Q: What is the target, and where does the binder sit?

A: It is a helix-turn-helix domain-containing protein from Enterococcus cecorum, possibly just one domain of it. The site spans two helical regions and their adjoining loops, mixing acidic side chains, nonpolar patches and accessible backbone. Every structure and outcome here is computed, with no experimental check.

Q: The target sequence is: MIIDTEKIEKLLADETISAYEIESKSGVNRTILTKLRRGEAYLDNMTLKNLKKLMEYIEREKNTSGINI

The starting binder, an antibody Fv, is: VH: QVQLVQSGAEVKKPGSSVKVSCKASGGTFSNSALSWVRQAPGQGLEWMGGIIIILGTANYAQKFQGRVTITADESTSTAYMELSSLRSEDTAVYYCARWRLIGVSPTSPSLYGMKIWGQGTTVTVSS VL: QSALTQPASVSASPGQSITISCTGTSSDVGNFGRISWYQQHPGKAPKLLIFDVTIRASGVSHRFSGSKSGNTASLTISGLQAEDEADYYCSSTTRSNNTVFGTGTKVTVL

The two are predicted to dock like this:
């Protein structure tokens, strides 16, 4: 798996996708996601485990829905 | 619910300076980025520069380098734009705008469009 | 940095589709700039429509879509409505946060 932080940035930048949905489908805590969206937390400080979960979510949704990254 | 409220209209003489304020409410001010954009009557949008508040660093469009100063005061949640050596062609509406921001690192946030705009401040430079 | 080139005006009848072009250099549009689109009604502040070439801002109609090919970005408005009559601006923002706007396009609904 390749970790593409630009795709994660674009996922987070898309206001139409709630932090609740991302948490529900990725398992990444929505509080962390909300802080990233507010600039109160940083992708550079995320665990590899959480980055992998976000990448798996992006790839899964790319195959089944309208995440356009 | 971030809102940006700008200072009132100003009439200035050539050669003077103007300082426009932009007060933010809602959201965390220190974790934001703001830009100043102007629009002369009947003309297009022109980016002047911006500031990333947590870094305290401003960047400027080359056209305005040396004439514009952008600052922020975290204690009042207010950003400022000062334009010096005013000319008649500086007559315009001046907007402040807040960027959509994603936390990548404390030294290099990613900016994704100017989402929240102030109401604009009319500056008229006349002799 | 020179402004990005847009057509001065575009017009069409209600229900039709229009496309607004935004042409720059490889450093502005092609390789490094994040492209955004703004709508501005007379006397109002600009409103963000599209950021990062294709992503709609919250609350923006699906009738607005963005694309890019080479050094040209495009905004498409499908199902044109009277309230779409406005000025439209593209912008390019580098990772160092230098930003440039396009020249603007007046859209008239006939």
């Amino acid at each position: 798996m390749i970790i593409d932080t630009e795709k994660i940035e674009k996922l987070l930048a898309d206001e139409t996708i709630s932090a609740y949905e991302i948490e529900s489908k990725s398992g990444v805590n929505r509080t962390i996601l909300t802080k990233l969206r507010r600039g109160e937390a940083y992708l550079d400080n995320m665990t590899l485990k959480n980055l992998k979960k976000l990448m798996e979510y992006i790839e899964r949704e790319k195959n089944t829905s309208g995440i356009n990254i | 619910q971030v809102q940006l409220v700008q200072s009132g209209a100003e009439v200035k003489k050539p050669g003077s300076s103007v300082k426009v304020s932009c007060k933010a409410s809602g959201g965390t001010f220190s974790n934001s980025a703001l830009s100043w954009v102007r629009q002369a009557p009947g003309q297009g949008l022109e980016w002047m520069g911006g500031i990333i508040i947590i870094l305290g660093t401003a960047n400027y469009a080359q056209k305005f380098q040396g004439r514009v100063t952008i600052t922020a005061d975290e204690s009042t949640s207010t950003a400022y734009m000062e334009l010096s050596s005013l000319r008649s062609e500086d007559t315009a509406v001046y907007y402040c705008a807040r960027w959509r921001l994603i936390g990548v690192s404390p030294t290099s946030p990613s900016l994704y469009g100017m989402k929240i705009w102030g109401q604009g401040t009319t500056v008229t430079v006349s002799s | 940095q020179s402004a990005l080139t847009q057509p001065a005006s575009v017009s069409a009848s209600p229900g039709q589709s229009i496309t607004i072009s935004c042409t720059g250099t490889s450093s502005d549009v092609g390789n490094f700039g994040r492209i955004s689109w703004y709508q501005q009604h007379p006397g109002k502040a600009p409103k963000l429509l599209i950021f990062d070439v294709t992503i709609r801002a919250s609350g923006v109609s699906h009738r607005f879509s963005g694309s890019k090919s080479g050094n040209t970005a495009s905004l498409t408005i499908s199902g044109l409505q009277a309230e779409d009559e406005a000025d439209y601006y593209c912008s390019s923002t580098t990772r160092s946060n230098n930003t440039v706007f396009g020249t603007g396009t007046k859209v008239t609904v006939l």

How do we name residues?

A: H: and L: mark the binder's heavy and light chains, and unprefixed residues belong to the target. Numbering is sequential along each chain. Each mutant is built on the running best and compared with it, beginning with the starting design.

Q: Take H:isoleucine 102 to tryptophan. In CDR-H3, the isoleucine packs against Glu9, Leu12, Ala13 and Arg37. How does the mutant's binding compare?

A: It is predicted to bind worse, and no reliable placement emerges. The large indole ring probably cannot fit where the isoleucine sits.

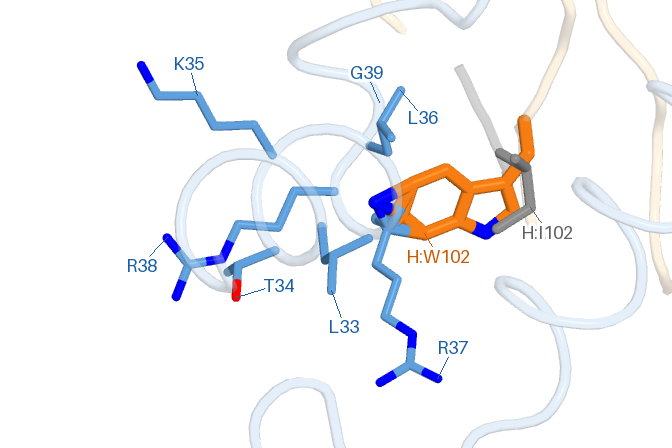
H:isoleucine 102 to tryptophan near Leu36 and Arg37, with the old side chain gray, the new one orange and target residues blue. Dashes in these pictures mark polar contacts in a single prediction; some don't hold up in repeat predictions, and the text doesn't count them.

Q: What is the expected outcome of H:asparagine 31 to glutamine? This CDR-H1 asparagine rests against Gly39.

A: Probably unchanged binding. The glutamine only grazes Arg38, Gly39 and Glu40, so its extra reach seems to add nothing. The asparagine stays.

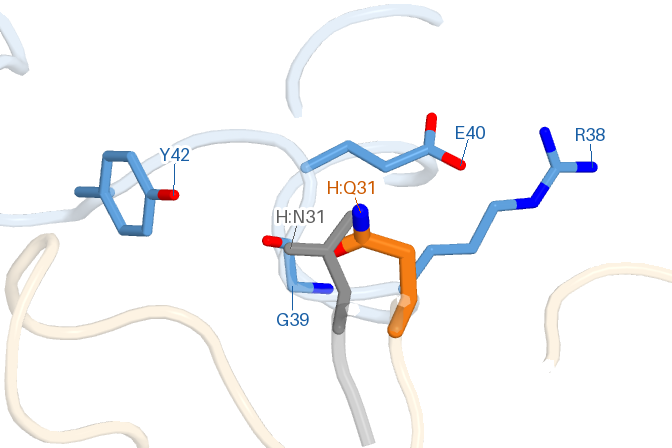
H:asparagine 31 to glutamine, beside Arg38, Gly39 and Glu40.

Q: Consider H:arginine 100 to threonine, H:leucine 101 to methionine, H:serine 105 to glutamine and H:tyrosine 112 to asparagine together. The arginine hydrogen-bonds to Ala13's backbone and salt-bridges to Glu15, packing against both. The tyrosine hydrogen-bonds to Glu9 and packs against it and Ala13. The other two only brush the target. Will the binder engage more strongly?

A: No, far less strongly in the prediction, which finds no dependable binding position. Shortening two well-connected side chains may be responsible, but the four effects cannot be separated.

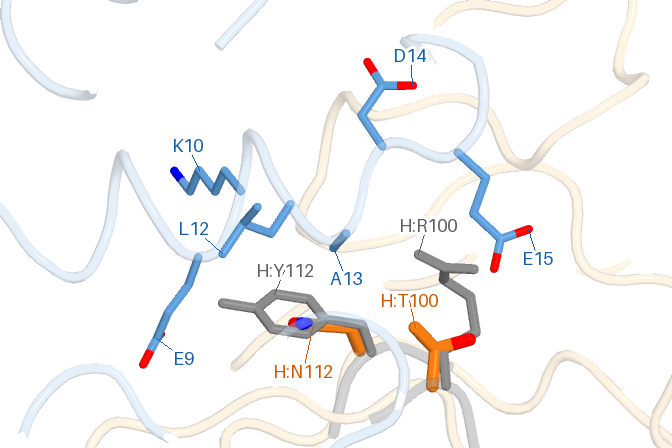
H:arginine 100 to threonine and H:tyrosine 112 to asparagine, with Glu9, Ala13 and Glu15.

Q: Now combine H:threonine 28 to isoleucine, H:leucine 101 to threonine, H:glycine 103 to alanine and H:valine 104 to threonine. H:Thr28 hydrogen-bonds to Glu40, and H:Leu101 skims Leu36, Arg37 and Gly39. H:Gly103 makes backbone-to-backbone hydrogen bonds with Leu36 and Leu43. H:Val104 does so with Leu43 and Asp44, and packs against Glu9. How would engagement change?

A: It strengthens in the prediction, and all four carry forward in the running best. H:Ile28 packs against Glu40, while H:Thr101 just grazes Arg37. H:Ala103 loses the Leu36 bond but keeps the Leu43 bond and leans on Tyr42. H:Thr104 retains its backbone bonds, packs against Leu43 and hydrogen-bonds to Glu9.

Elsewhere, H:Asn31 gains a bond to Gly39's backbone and H:Tyr112 reaches Lys10, while losses include H:Ile102's contact with Arg37 and L:Arg34's salt bridge to Glu9. Threonine plausibly helps by offering Glu9 a hydroxyl while keeping valine's shape, though no single mutation can take the credit.

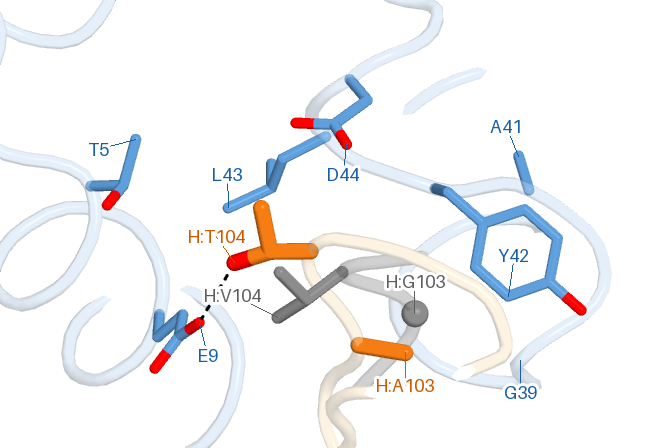
H:valine 104 to threonine and H:glycine 103 to alanine, with Glu9, Tyr42, Leu43 and Asp44.

Q: Could H:isoleucine 102 to threonine cost some grip? The isoleucine now touches Glu9, Leu12 and Ala13.

A: Yes, the modelled grip loosens. Threonine still meets Glu9 and Leu12 but misses Ala13, and H:Ile28 loses Glu40. A smaller, more polar residue probably fills this spot poorly.

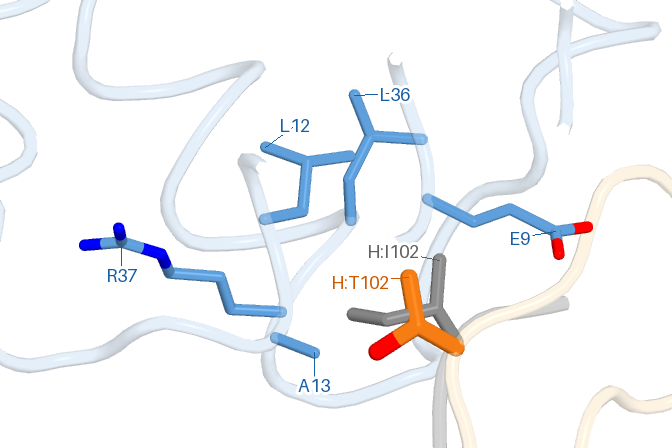
H:isoleucine 102 to threonine, with Glu9, Leu12 and Ala13.

Q: H:arginine 100 to glutamine replaces the residue that bonds to Ala13's backbone and salt-bridges to Glu15. Stronger or weaker?

A: Stronger, as predicted, so this becomes the running best. Glutamine gives up Glu15 but keeps the hydrogen bond and packing at Ala13, and L:Ile55 gains contact with Lys10. The salt bridge appears dispensable, perhaps because a neutral amide is easier to shield from water than a charge.

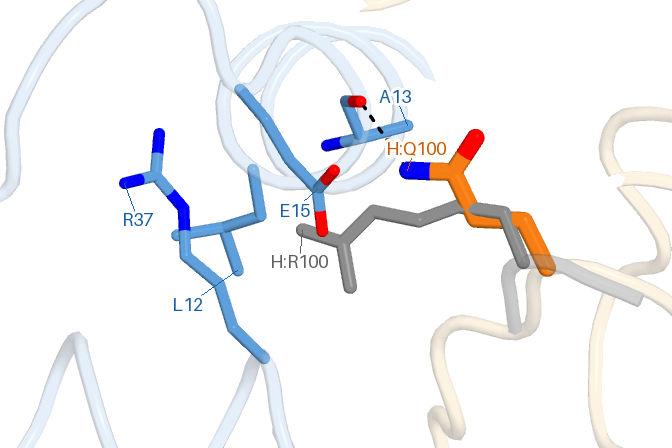
H:arginine 100 to glutamine, with Ala13 and Glu15.

Q: In CDR-H2, H:leucine 55 to glutamine alters a residue with no consistent target contact. How does that compare with the running best?

A: It is predicted to bind better, and the mutation is kept. Glutamine makes no lasting contact either, so the contacts do not explain the gain.

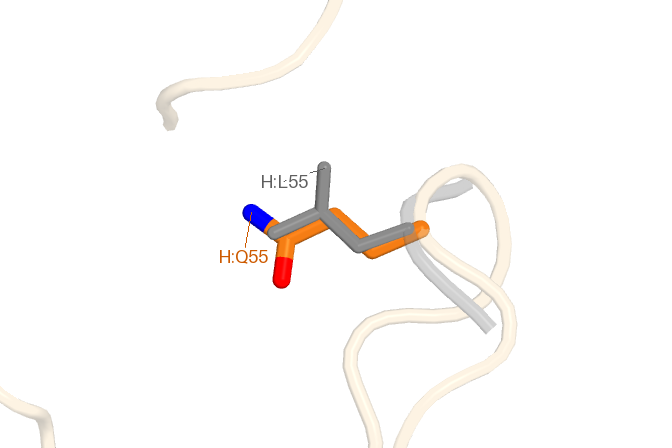
H:leucine 55 to glutamine, with no target residue close enough to draw.

Q: What should we expect from H:tyrosine 112 to lysine? The tyrosine hydrogen-bonds to Glu9 and lies against Glu9, Lys10 and Ala13.

A: Probably diminished binding. Lysine salt-bridges to Glu9 and still touches Ala13, but loses Lys10, and L:Asp52's salt bridge to Lys10 disappears too. A flexible, charged chain seems a poor substitute for the ring's broad surface.

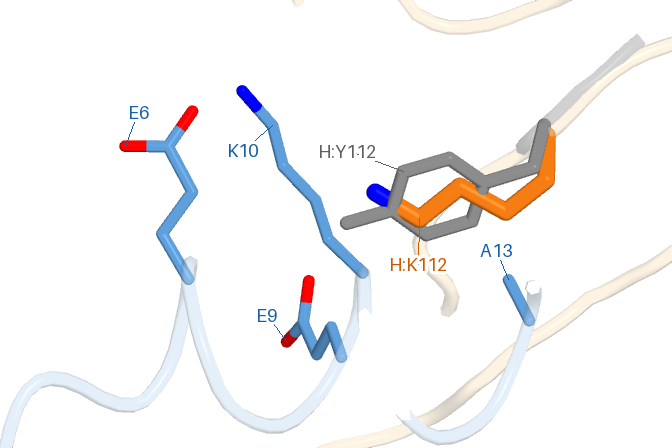
H:tyrosine 112 to lysine, with Glu9, Lys10 and Ala13.

Q: Will H:threonine 104 to leucine let the binder engage more strongly? The threonine hydrogen-bonds to Glu9, and its backbone pairs with Leu43 and Asp44.

A: No, the computed binding is far weaker. Only the backbone bond to Leu43 survives. Leucine has no hydroxyl for Glu9, and its bulk probably disturbs the pairing with Asp44.

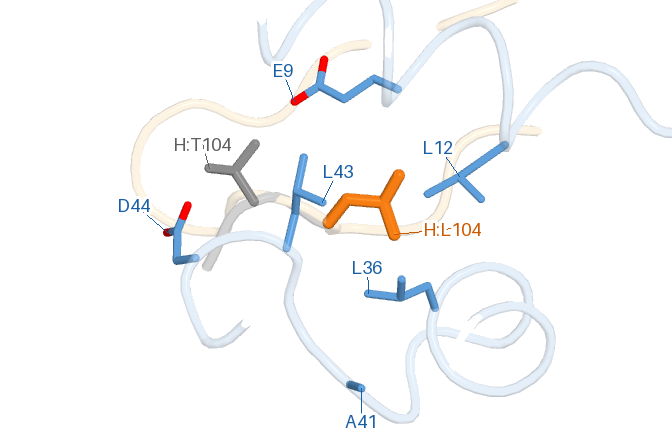
H:threonine 104 to leucine, with Glu9, Leu43 and Asp44.

Q: How would H:proline 106 to tryptophan change engagement? The proline sits against Tyr42.

A: It weakens predicted engagement. Tryptophan also packs against Tyr42, so the contacts offer no clear explanation. Proline's rigid ring may help hold the loop in shape.

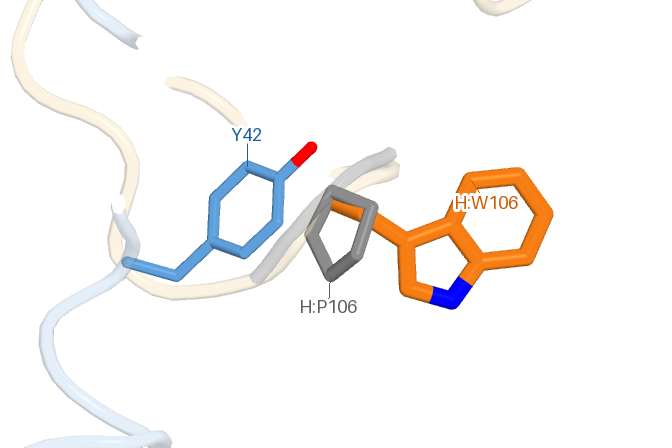
H:proline 106 to tryptophan, beside Tyr42.

Q: Could L:threonine 54 to asparagine cost any grip? This CDR-L2 threonine hydrogen-bonds to Asn68, near the end of the target chain.

A: No, the modelled grip stays about the same, and the threonine remains. Asparagine holds no stable contact, suggesting that this peripheral bond contributes little.

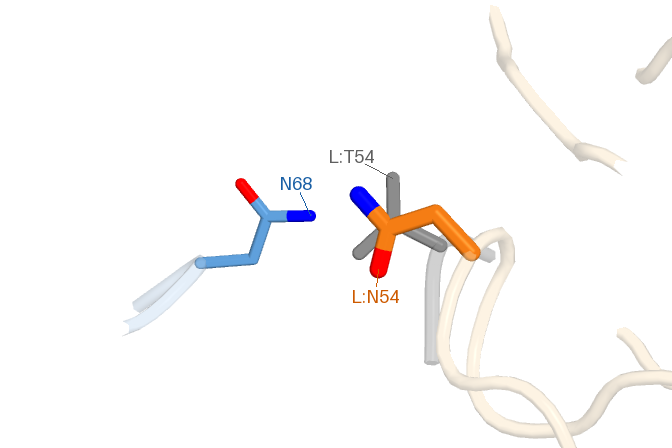
L:threonine 54 to asparagine, near Asn68.

Q: In the same loop, L:serine 58 to glutamine changes a residue that only brushes Glu15 and Thr16. Stronger or weaker?

A: Neither; the predictions are about equal, so serine stays. Glutamine packs against Glu15, but extra contact at this edge apparently counts for little.

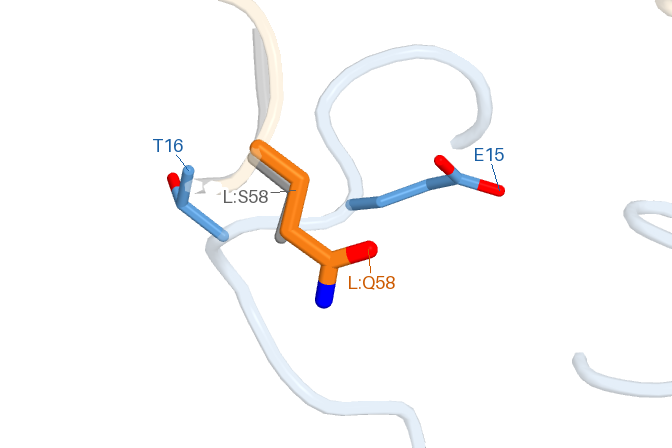
L:serine 58 to glutamine, with Glu15 and Thr16.

Q: H:proline 109 to isoleucine changes a CDR-H3 residue with no regular target contact. How does its binding compare?

A: It is predicted to bind better and becomes the running best. Isoleucine also stays clear of the target. However, H:Asn31 trades a hydrogen bond with Arg38's backbone for one with Tyr42, and H:Thr104 regains packing against Leu43. The benefit may be indirect, with the loop settling differently once this proline is gone.

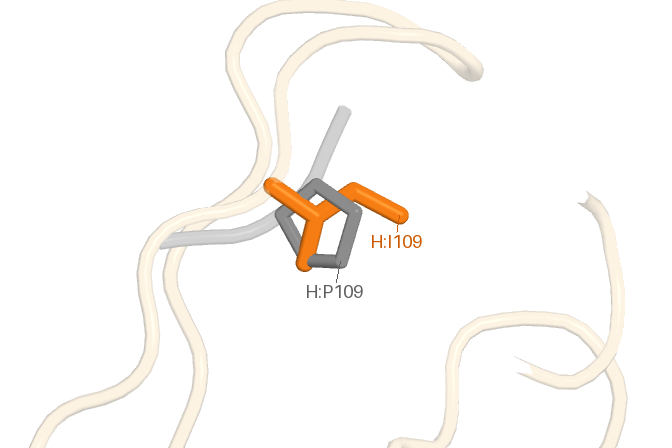
H:proline 109 to isoleucine, with no target residue near enough to show.

Q: What is the expected outcome of H:isoleucine 102 to leucine, where the contacts are Glu9, Leu12 and Ala13?

A: Probably diminished binding. Leucine touches the same three residues, though H:Gln100 stops packing against Ala13. Since these side chains are isomers, the spot seems to select for shape as well as size and nonpolar character.

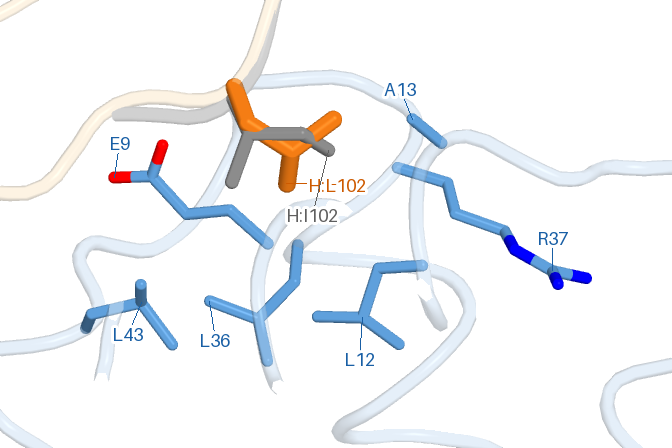
H:isoleucine 102 to leucine, with Glu9, Leu12 and Ala13.

Q: Take H:isoleucine 28 to asparagine, H:isoleucine 102 to arginine, L:aspartate 52 to valine and L:arginine 56 to histidine together. H:Ile28 packs against Glu40, and H:Ile102 against Glu9, Leu12 and Ala13. L:Asp52 salt-bridges to Lys10, and L:Arg56 grazes Asp14 and Thr16. Will the binder engage more strongly?

A: No, far less strongly by prediction, with no trustworthy placement. A long, charged residue at H:102 is a likely culprit given the other substitutions there, but losing the Lys10 salt bridge or either remaining mutation could contribute.

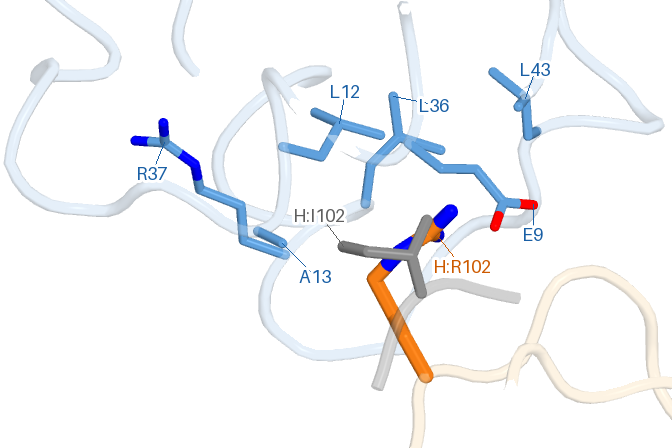
H:isoleucine 102 to arginine, with Glu9, Leu12 and Ala13.

Q: How would H:alanine 103 to threonine change engagement? The alanine leans on Tyr42 and bonds backbone to backbone with Leu43.

A: It weakens engagement in the prediction. Both contacts persist and H:Thr104 gains packing against Asp44, but H:Asn31 loses its hydrogen bond to Tyr42. A branched side chain may crowd that tyrosine.

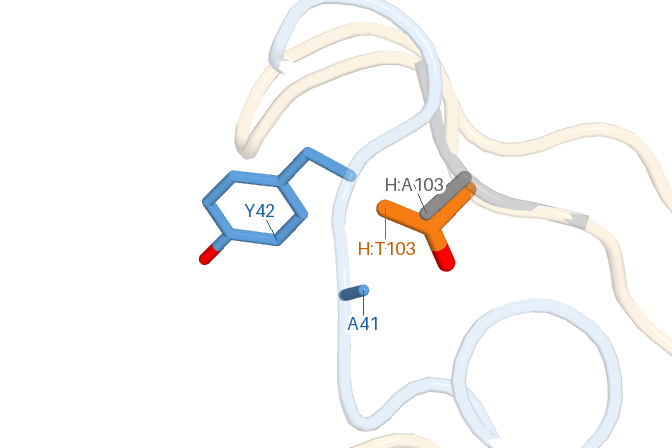
H:alanine 103 to threonine, beside Ala41 and Tyr42.

Q: Could H:threonine 104 to aspartate cost some grip? The threonine bonds to Glu9, packs against Leu43 and pairs with the Leu43 and Asp44 backbone.

A: Yes, the predicted grip loosens greatly, and no convincing complex forms. Aspartate would put a negative charge near Glu9 and Asp44, probably replacing a hydrogen bond with repulsion.

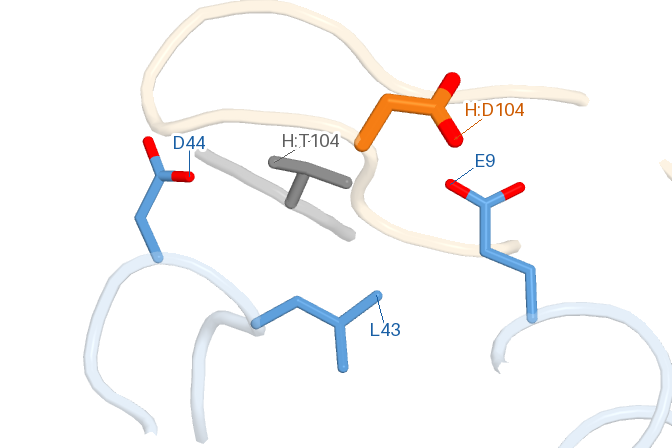
H:threonine 104 to aspartate, overlaid on the earlier design's pose, with Glu9, Leu43 and Asp44.

Q: H:tyrosine 112 to glutamine replaces the residue that hydrogen-bonds to Glu9 and covers Glu9 and Ala13. Stronger or weaker?

A: Far weaker, as computed, with no reliable binding position. Glutamine can donate a hydrogen bond but lacks the ring. Together with the lysine mutant, this suggests that a polar partner for Glu9 is not enough here.

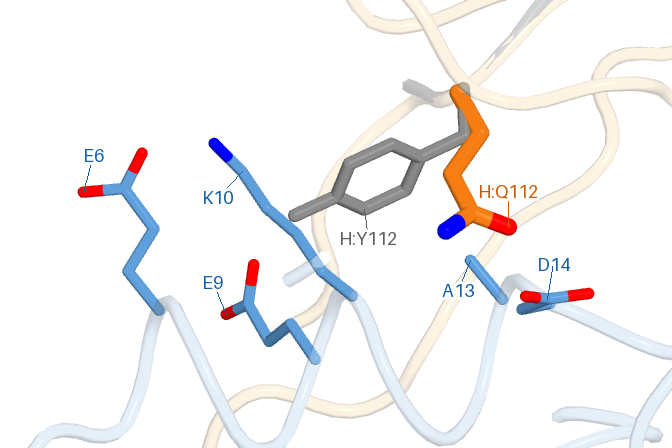
H:tyrosine 112 to glutamine, overlaid on the earlier design's pose, with Glu9, Lys10 and Ala13.

Q: Which design comes out best overall?

A: The mutant that adds H:Ile109, which also carries H:Ile28, H:Gln55, H:Gln100, H:Thr101, H:Ala103 and H:Thr104. It is predicted to bind far better than the starting design, with a confidently modelled interface.

Its sequence is: VH: QVQLVQSGAEVKKPGSSVKVSCKASGGIFSNSALSWVRQAPGQGLEWMGGIIIIQGTANYAQKFQGRVTITADESTSTAYMELSSLRSEDTAVYYCARWQTIATSPTSISLYGMKIWGQGTTVTVSS VL: QSALTQPASVSASPGQSITISCTGTSSDVGNFGRISWYQQHPGKAPKLLIFDVTIRASGVSHRFSGSKSGNTASLTISGLQAEDEADYYCSSTTRSNNTVFGTGTKVTVL

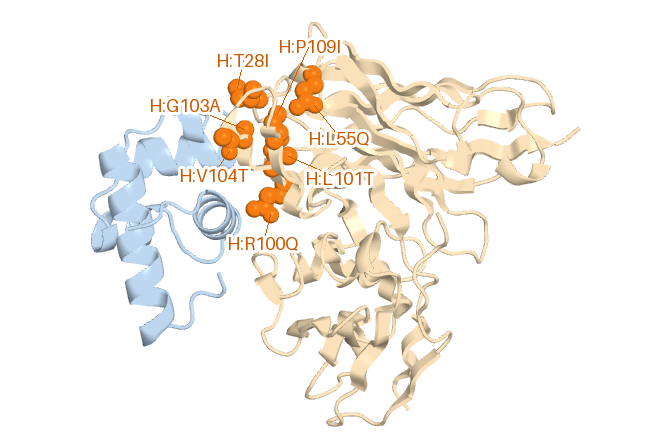
The whole final complex, with the target pale blue, the binder pale orange and side chains that differ from the start as orange spheres.

Q: What does this target want from a binder?

A: The predictions favor a closely fitted CDR-H3. They prefer isoleucine at H:102 against Glu9, Leu12 and Ala13, and small residues at H:103 and H:104, whose backbone pairs with Leu43 and Asp44. Alanine suits H:103 beside Tyr42, while threonine at H:104 adds a hydroxyl for Glu9, joining those of H:Ser110 and H:Tyr112. They also favor the tyrosine ring at H:112, proline at H:106 and neutral glutamine at H:100 for Ala13's backbone.

Around this core, the modelled complex has H:Asn31 bonded to Gly39 and Tyr42, with salt bridges from L:Asp52 to Lys10 and H:Lys115 to Glu15. The CDR-L2 edge appears tolerant, and non-contacting positions can still matter, as H:55 and H:109 suggest.

The predictions argue against reshaping H:102, enlarging H:103, H:104 or H:106, placing a negative charge at H:104, and trading the ring at H:112 for a flexible polar chain, even one that forms a salt bridge.